# Shaping an antibody interface against Som1

The starting design is an antibody Fv modelled against Som1, a mitochondrial export protein from Malassezia. It sits across several of the target's strands and the loops beside them. Every structure and binding effect here, however plausible, is computed rather than measured.

Target sequence: MIDSPPKPACELYELMQYHCRLQQHRILCHPVERVFRKCGERRPVVEVTHVVEYTREGIPYLPPGVADALPQG

Starting design: VH: QVQLVQSGAEVKKPGSSVKVSCKASGYNFNLFGIHWVRQAPGQGLEWIGVIFPLNGGAAYNQKFKGRATITADKSTSTAYMELSSLRSEDTAVYYCARPRGPPHSSTAIMVVWGQGTLVTVSS VL: QIQLTQSPSSLSASVGDRVTITCSASSSVKNLYWYQQKPGKAPKAWIYKTSKLDSGVPSRFSGSGSGTDYTLTISSLQPEDFATYYCQQYDDFLWTFGGGTKVEIK

Structure prediction before any mutation:
């Protein structure tokens, strides 16, 4: 009998924003993805945008070891 | 499956224009820029520009400004690159490519490439 | 506008040799990126964020550097490493490629 996996302690959430600026006499709007890690219902989220990596499909994940070094919130 | 599929090879005369298409599938088209890169026979890679599909914003290598127009059609998930006033030195394979993710230092590498479109400019 | 200069433009080496390719930027960059390209094929992502190997890249490859000077190293050259390698940088939506280094096996 295979035991159920433990509940996830932390989850990643994505927030898509668009930043617009004047460049070469045109308005350039491009996506900016921000990634947040939430570890428990009563803890604040922690922005992890600068340390996430992406799969070839474009899905964010935290590298091994990086998740262990981050605050839980 | 993430894919970029380009239109077929073209033979053009000097002074004319070419428009190459790049159909994207398998991901959210609006999340990523679509870049265009060319490679003349026996030569290196040359970045042409990028389109951000959401609002049609584009940025170009200064070398191609005034001749290149990059656009996107969100309803068909297709990007286009048009190059006008063609010269023999524009003979090259033209690639569309998508970076690993949204603009960021960890994603600033092209991981999905179209198959390439040979454009030959000869009289 | 940042320019990238690769050196050497070509090299020949024997299987088992240590090979080093350099990429110099005209001004400081935060990270450098590398591609491998074989004849008739699109480039493949090889090394990203200066030193991180893309999926499937053999561990004999490594990348290093900072500021203006960056390297790609092959610790023990194999026949399948015959290819042209390009460096690339990203600055404010503008992408720049180096001129390439062709690696030939003796």
């Amino acid at each position: 009998m295979i035991d159920s996996p433990p509940k996830p302690a932390c989850e990643l959430y994505e927030l898509m924003q668009y930043h617009c600026r004047l460049q070469q006499h045109r308005i350039l709007c491009h996506p900016v993805e921000r990634v947040f890690r939430k570890c428990g219902e009563r803890r604040p989220v922690v922005e992890v945008t600068h340390v996430v990596e992406y799969t070839r499909e474009g899905i964010p994940y935290l590298p091994p070891g990086v998740a262990d070094a981050l605050p839980q919130g | 499956q993430v894919q970029l599929v380009q239109s077929g090879a073209e033979v053009k005369k000097p002074g004319s224009s070419v428009k190459v298409s790049c159909k994207a599938s398998g991901y959210n088209f609006n999340l990523f820029g679509i870049h265009w890169v060319r490679q003349a026979p026996g030569q290196g890679l040359e970045w042409i520009g990028v389109i951000f599909p959401l609002n049609g914003g584009a940025a170009y290598n200064q070398k191609f400004k005034g001749r290149a127009t990059i656009t996107a059609d969100k309803s068909t998930s297709t990007a286009y690159m048009e190059l006008s006033s063609l010269r023999s030195e524009d003979t090259a394979v033209y690639y569309c490519a998508r970076p690993r993710g949204p603009p960021h230092s960890s994603t600033a590498i092209m991981v999905v490439w179209g198959q390439g479109t040979l454009v030959t400019v000869s009289s | 506008q940042i320019q990238l200069t690769q050196s050497p433009s070509s090299l020949s080496a024997s299987v088992g040799d240590r090979v080093t390719i350099t990429c110099s930027a005209s001004s400081s960059v935060k990270n450098l990126y590398w591609y491998q390209q074989k004849p008739g094929k699109a480039p493949k992502a090889w090394i990203y964020k200066t030193s991180k190997l893309d999926s499937g890249v053999p561990s004999r490859f490594s990348g290093s550097g900072s500021g203006t000077d960056y390297t790609l190293t092959i610790s023990s050259l194999q026949p399948e490493d015959f290819a042209t390698y390009y460096c690339q940088q990203y600055d404010d939506f503008l992408w720049t490629f180096g001129g390439g280094t062709k690696v030939e096996i003796k």

The prefixes H: and L: mark the antibody's heavy and light chains, each numbered sequentially rather than by an antibody scheme. Residues without a prefix belong to the target.

CDR-H3 occupies the middle of the site. H:P102 rests against E33 and Y54, H:P103 against P31, and H:T107 against Y54, while H:R98, H:R100 and H:H104 hydrogen-bond to the target's backbone. On one flank, CDR-H2 covers Y18, H30 and P31, and CDR-L3 meets R21, L28 and H30. On the other, H:V2, H:F32 and L:Y48 touch E57, G58 and E53, respectively. Each round alters the working design, the best so far, and is judged against it.

## CDR-H3 and its surroundings

In round 1, H:P102L produces looser predicted binding than the working design. The proline lies against E33 and Y54, but the leucine variant cannot be placed reliably, so its contacts are unknown. Proline restricts the backbone and may help this version of the loop hold its shape. The substitution is dropped.

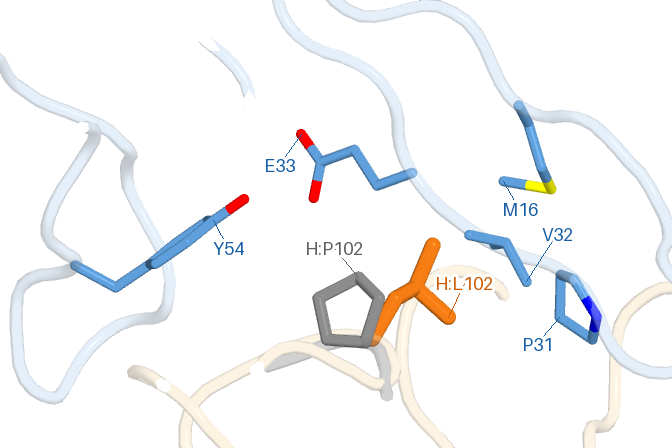
H:P102L near target P31, E33 and Y54, with the old side chain in gray, the new one in orange and target residues in blue. These views use one predicted model apiece and draw its polar contacts as dashes; the discussion ignores those that don't recur across predictions.

Carrying H:R98N in round 2, the binder forms an interaction predicted to be weaker. Arginine hydrogen-bonds to the backbone of R56, and the much shorter asparagine may not span that distance. With no dependable pose for the variant, this remains an inference. H:R98 stays.

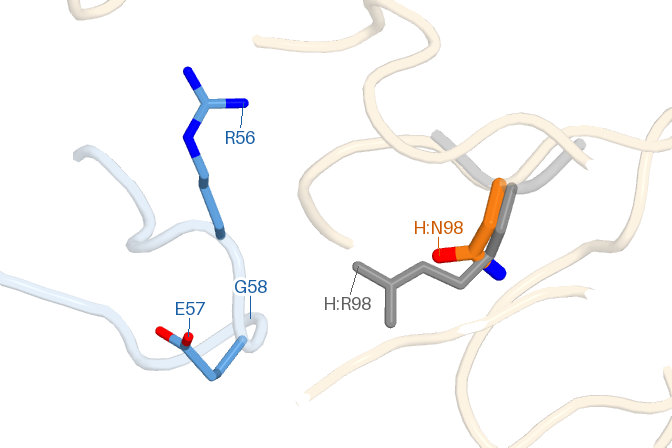
H:R98N beside target R56, E57 and G58.

For round 3's H:L31I and L:Y48K, the computed verdict is neutral. Heavy position 31 grazes the target with either side chain. The lysine replaces tyrosine's hydrogen bond and packing against E53 with a salt bridge, while H:H104 loses its bond to T49. Complementary charge brings no evident net gain in this pairing, and neither substitution is kept.

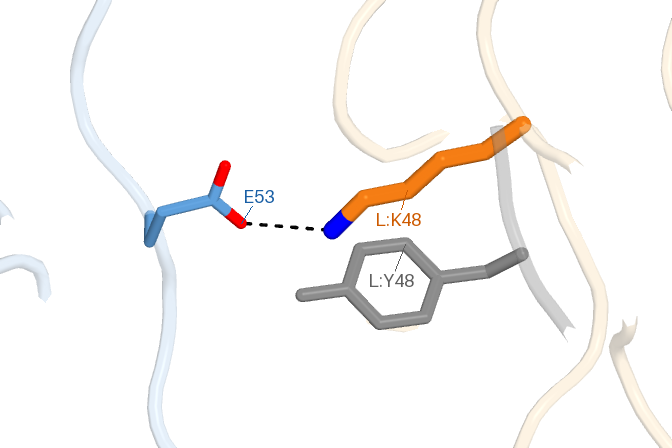
L:Y48K beside target E53.

With H:N55W in round 4, the modelled interaction is essentially undisturbed. Asparagine only brushes C29, whereas the broad tryptophan ring lies against both Y18 and C29. Elsewhere, H:H104 loses contact with H50, which may offset the added surface. The working design keeps its asparagine.

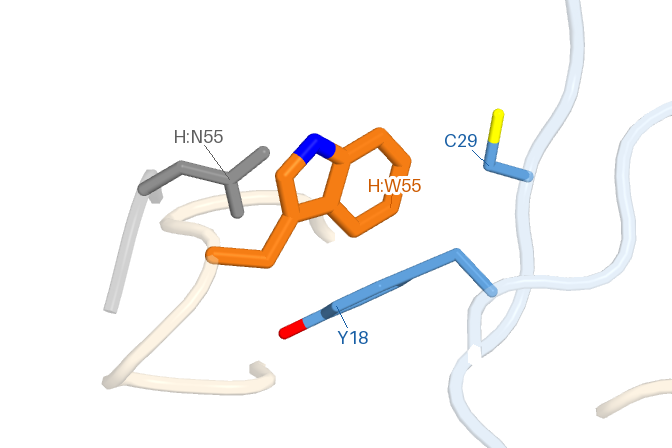
H:N55W near target Y18 and C29, with the old binder overlaid on the new pose.

In round 5, the complex bearing H:R98N and H:R100L is predicted to be looser. The arginines hydrogen-bond to the backbone at R56 and Y54, respectively, and H:R100 also leans on Y54. A leucine side chain cannot donate such a bond. However, the variant has no trustworthy pose and H:R98N is unfavorable alone, so the leucine's share is unknown. Both are discarded.

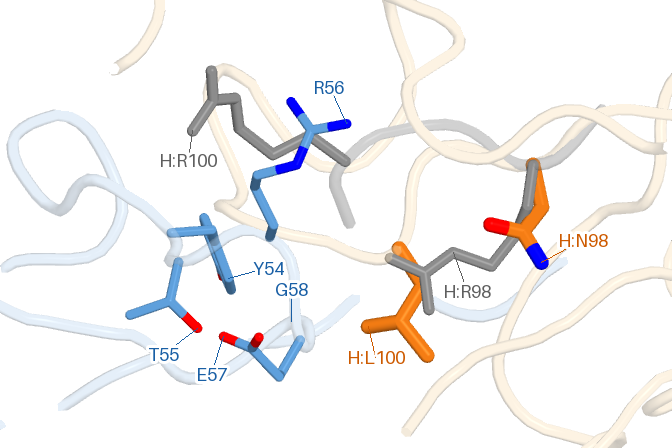
H:R98N and H:R100L along target Y54 to G58, with the variant overlaid on the earlier pose.

Round 6 combines H:N30F with H:P102W and produces looser predicted binding. H:N30 has no lasting contact to lose, whereas H:P102 sits against E33 and Y54. Tryptophan may be too bulky there, but the variant's placement is uncertain and the two effects cannot be separated. Neither is retained.

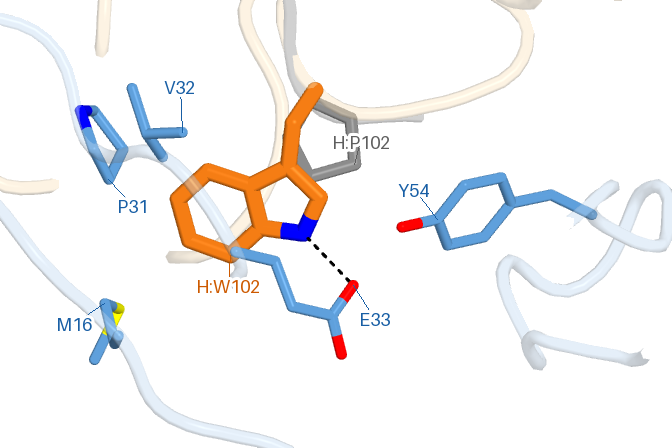
H:P102W near target M16, P31, E33 and Y54.

Carrying H:F32Y in round 7, the binder roughly matches the working design in predicted strength. The ring still rests on G58, and its new hydroxyl bonds to the backbone of E57 and G58. L:K52 gains a salt bridge with E53, but packing is lost between L:Y48 and E53 and between H:H104 and H50. Polar groups must shed water to pair up, which may also limit the gain. Phenylalanine stays.

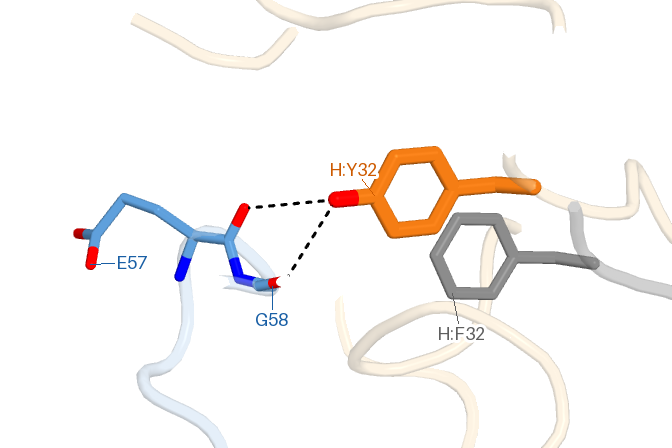
H:F32Y beside target E57 and G58.

For H:N55I with H:P102L in round 8, the computed verdict is unfavorable. The original residues make a glancing contact with C29 and firmer ones with E33 and Y54, respectively, and no reliable pose emerges for their replacements. The result echoes round 1, so a hydrophobic side chain at heavy position 55 does not rescue that substitution. Both are dropped.

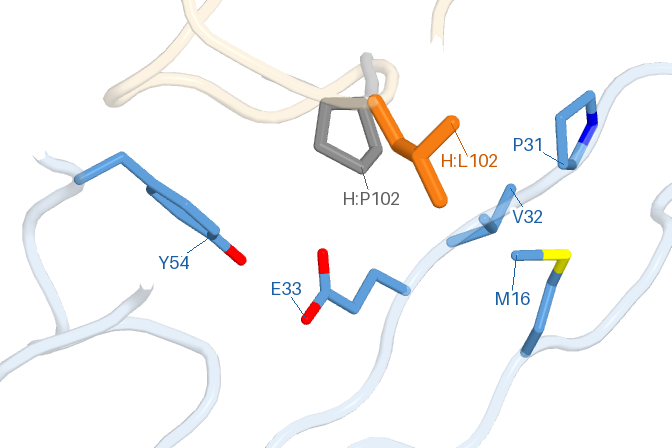
H:P102L near target M16, P31, E33 and Y54.

## The surface between target Y54 and H30

Due to H:T107L in round 9, the predicted interaction is reinforced. Threonine touches Y54, while the longer leucine lies against both E53 and Y54, plausibly covering more of their nonpolar surface. The pose also shifts: H:Y27 meets E57, and H:H104 exchanges its T49 bond and H50 packing for packing and a hydrogen bond at H30. The benefit may come partly from this rearrangement. H:T107L enters the working design.

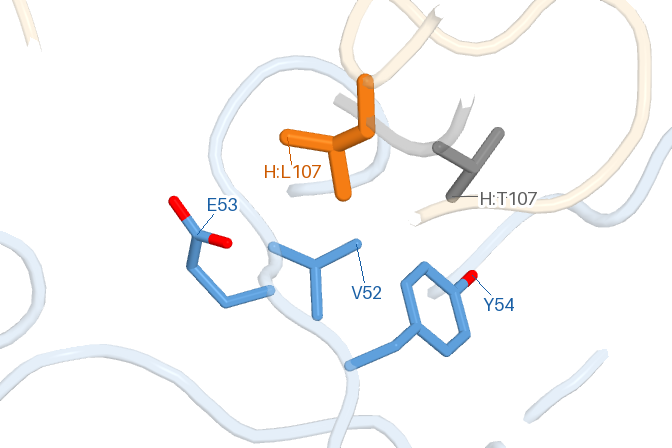
H:T107L beside target V52, E53 and Y54.

In round 10, the complex bearing H:V111L and L:D92Y is expected to be about as tight as before. Heavy position 111 skims R56 either way. Light position 92 trades its salt bridge and packing with R21 for ring contact with H30. Meanwhile H:P103 gains a backbone bond to E33, and H:N55 and H:H104 lose their bonds to C29 and H30. The exchanges appear to balance, and neither substitution is kept.

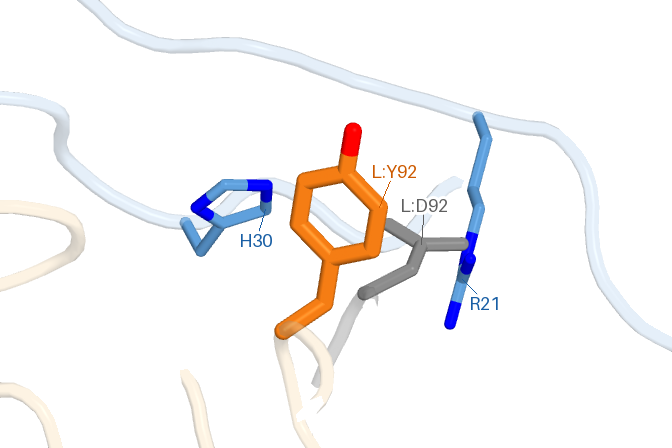
L:D92Y near target R21 and H30.

Round 11's H:F32L and H:P103T produce tighter predicted binding. The leucine gives up phenylalanine's contact with G58. Where proline touches P31, threonine instead meets E33, T49 and Y54, perhaps because the loop is freer to settle. H:P102 gains a backbone-to-backbone bond with E33, H:S106 reaches Y54, and L:Y90 bonds to H30, although H:H104 leaves H30 and H:L107 leaves E53. The contacts point toward the threonine, but neither substitution is tested alone. Both are carried forward.

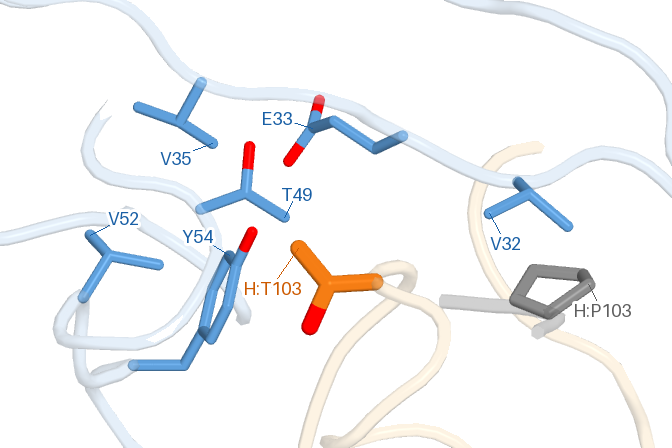
H:P103T near target E33, T49 and Y54, with the old binder overlaid on the new pose.

Carrying H:S105D in round 12, the binder forms a stronger modelled interaction. Serine only grazes T49 and aspartate has no persistent partner, so local contacts do not explain the result. The gains appear elsewhere: H:L54 reaches M16, L:F93 reaches C20, and the backbone of L:D92 bonds to R21. The aspartate joins the working design.

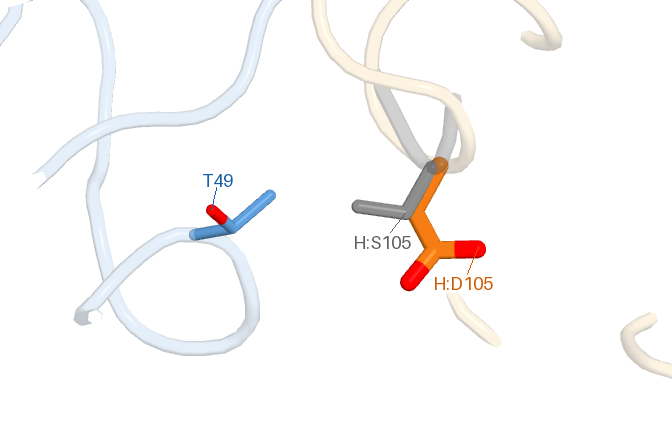
H:S105D near target T49.

## The heavy-chain loops around target P31

For H:P102H with H:V111Y in round 13, the computed verdict is strongly unfavorable. Histidine keeps the backbone bond to E33, adds a side-chain bond there and touches M16, but loses proline's packing on Y54. Tyrosine presses on R56 more fully than valine, and H:V2 gains a bond to R56. In CDR-H2, however, H:L54 loses M16 and P31, and H:N55 loses Y18. The larger side chains may gain their contacts at that loop's expense. Both are rejected.

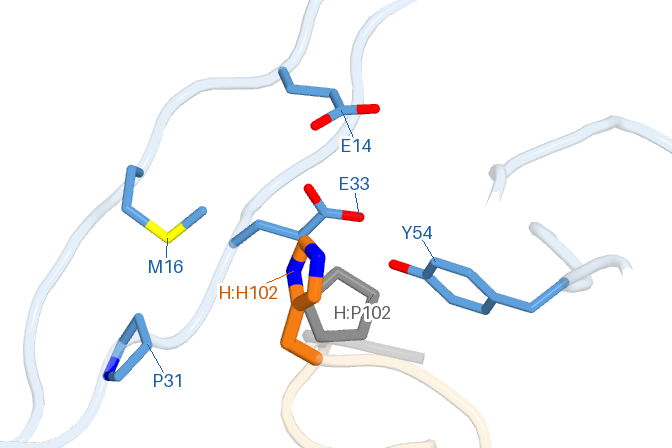
H:P102H near target M16, P31, E33 and Y54.

With H:Y27N and H:L31Y in round 14, the predicted interaction is severely undermined. Heavy position 27 still touches E57, and position 31 merely moves its faint contact from E33 and G58 to P31. These small differences hardly explain so large a drop. More telling may be the packing lost by H:L54 on M16, H:N55 on Y18 and L:F93 on C20. The working design is unchanged.

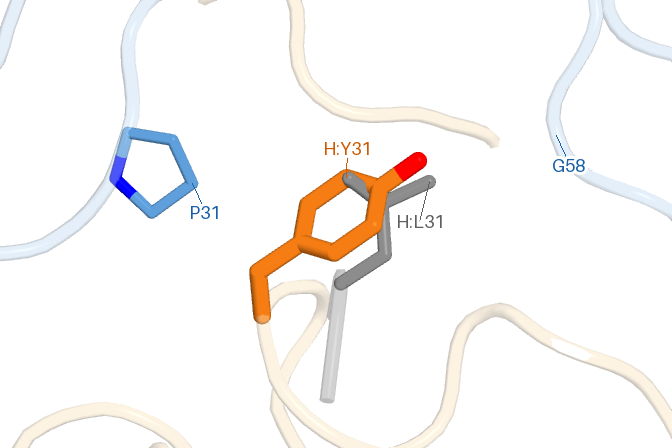
H:L31Y near target P31 and G58, with the old binder overlaid on the new pose.

In round 15, the complex bearing H:G57D and H:P102L is predicted to be tighter. Glycine offers no stable contact, whereas aspartate lies against L28 and bonds to the backbone of C29. Leucine retains the E33 contacts, spreads onto M16 and P31, and trades packing on Y54 for a hydrogen bond from its backbone. Unlike proline, it has an amide hydrogen to donate. H:R100 and H:T103 add contacts with Y54 and H:V2 bonds to R56, while H:L54 on M16 and L:Y48 on E53 lose their packing.

Both substitutions are kept. Since H:P102L is unfavorable in rounds 1 and 8, either the remodelled CDR-H3 now accommodates it or H:G57D outweighs its cost.

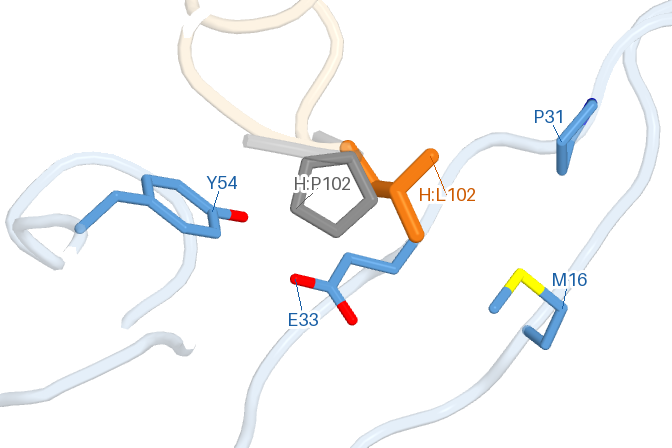
H:P102L among target M16, P31, E33 and Y54.

## The whole interface

The best design carries H:F32L, H:G57D, H:P102L, H:P103T, H:S105D and H:T107L, with the light chain unchanged. It is predicted to bind far better than the starting design, and its interface is modelled with confidence.

Final design: VH: QVQLVQSGAEVKKPGSSVKVSCKASGYNFNLLGIHWVRQAPGQGLEWIGVIFPLNGDAAYNQKFKGRATITADKSTSTAYMELSSLRSEDTAVYYCARPRGLTHDSLAIMVVWGQGTLVTVSS VL: QIQLTQSPSSLSASVGDRVTITCSASSSVKNLYWYQQKPGKAPKAWIYKTSKLDSGVPSRFSGSGSGTDYTLTISSLQPEDFATYYCQQYDDFLWTFGGGTKVEIK

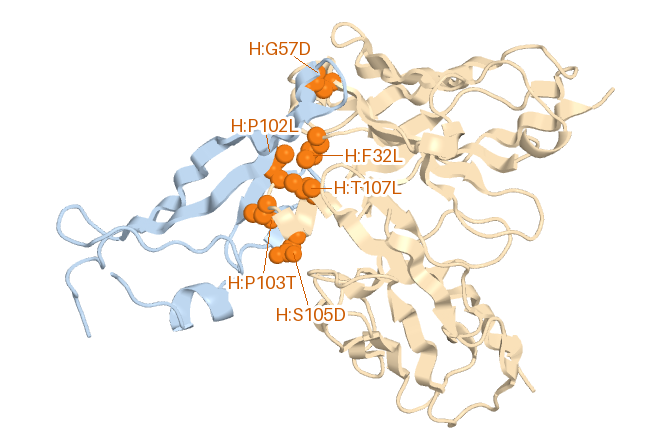
The final complex, with the target in pale blue, the binder in pale orange and side chains that differ from the start as orange spheres.

The predictions favor a binder that hydrogen-bonds to the target's exposed backbone and covers the side chains around H30, P31 and Y54. In CDR-H3, that means a long donor, H:R98, reaching the backbone of R56, with H:R100 pairing with E53 and resting on Y54. Aliphatic H:L102 covers M16, P31 and E33, small H:T103 fits against T49 and Y54, and hydrophobic H:L107 ends up on H30 and V32. Aspartate is favored at heavy position 105, apparently indirectly.

On the flank, short polar side chains at H:N55 and H:D57 bond to the backbone of C29, aromatic H:F52 covers H30 and P31, and L:F93 spans the strands from H19 to R21 and L28 to H30. Of all the retained substitutions, only H:T107L and H:S105D show a predicted benefit on their own.

The predictions argue against shortening H:R98 or replacing H:P102 in the otherwise original loop. They also disfavor the tested combinations that put an aromatic ring at heavy position 102 or alter H:Y27 and H:L31 together. Above all, they favor preserving the packing of CDR-H2 against the target's strands, which is partly lost in both of the largest setbacks.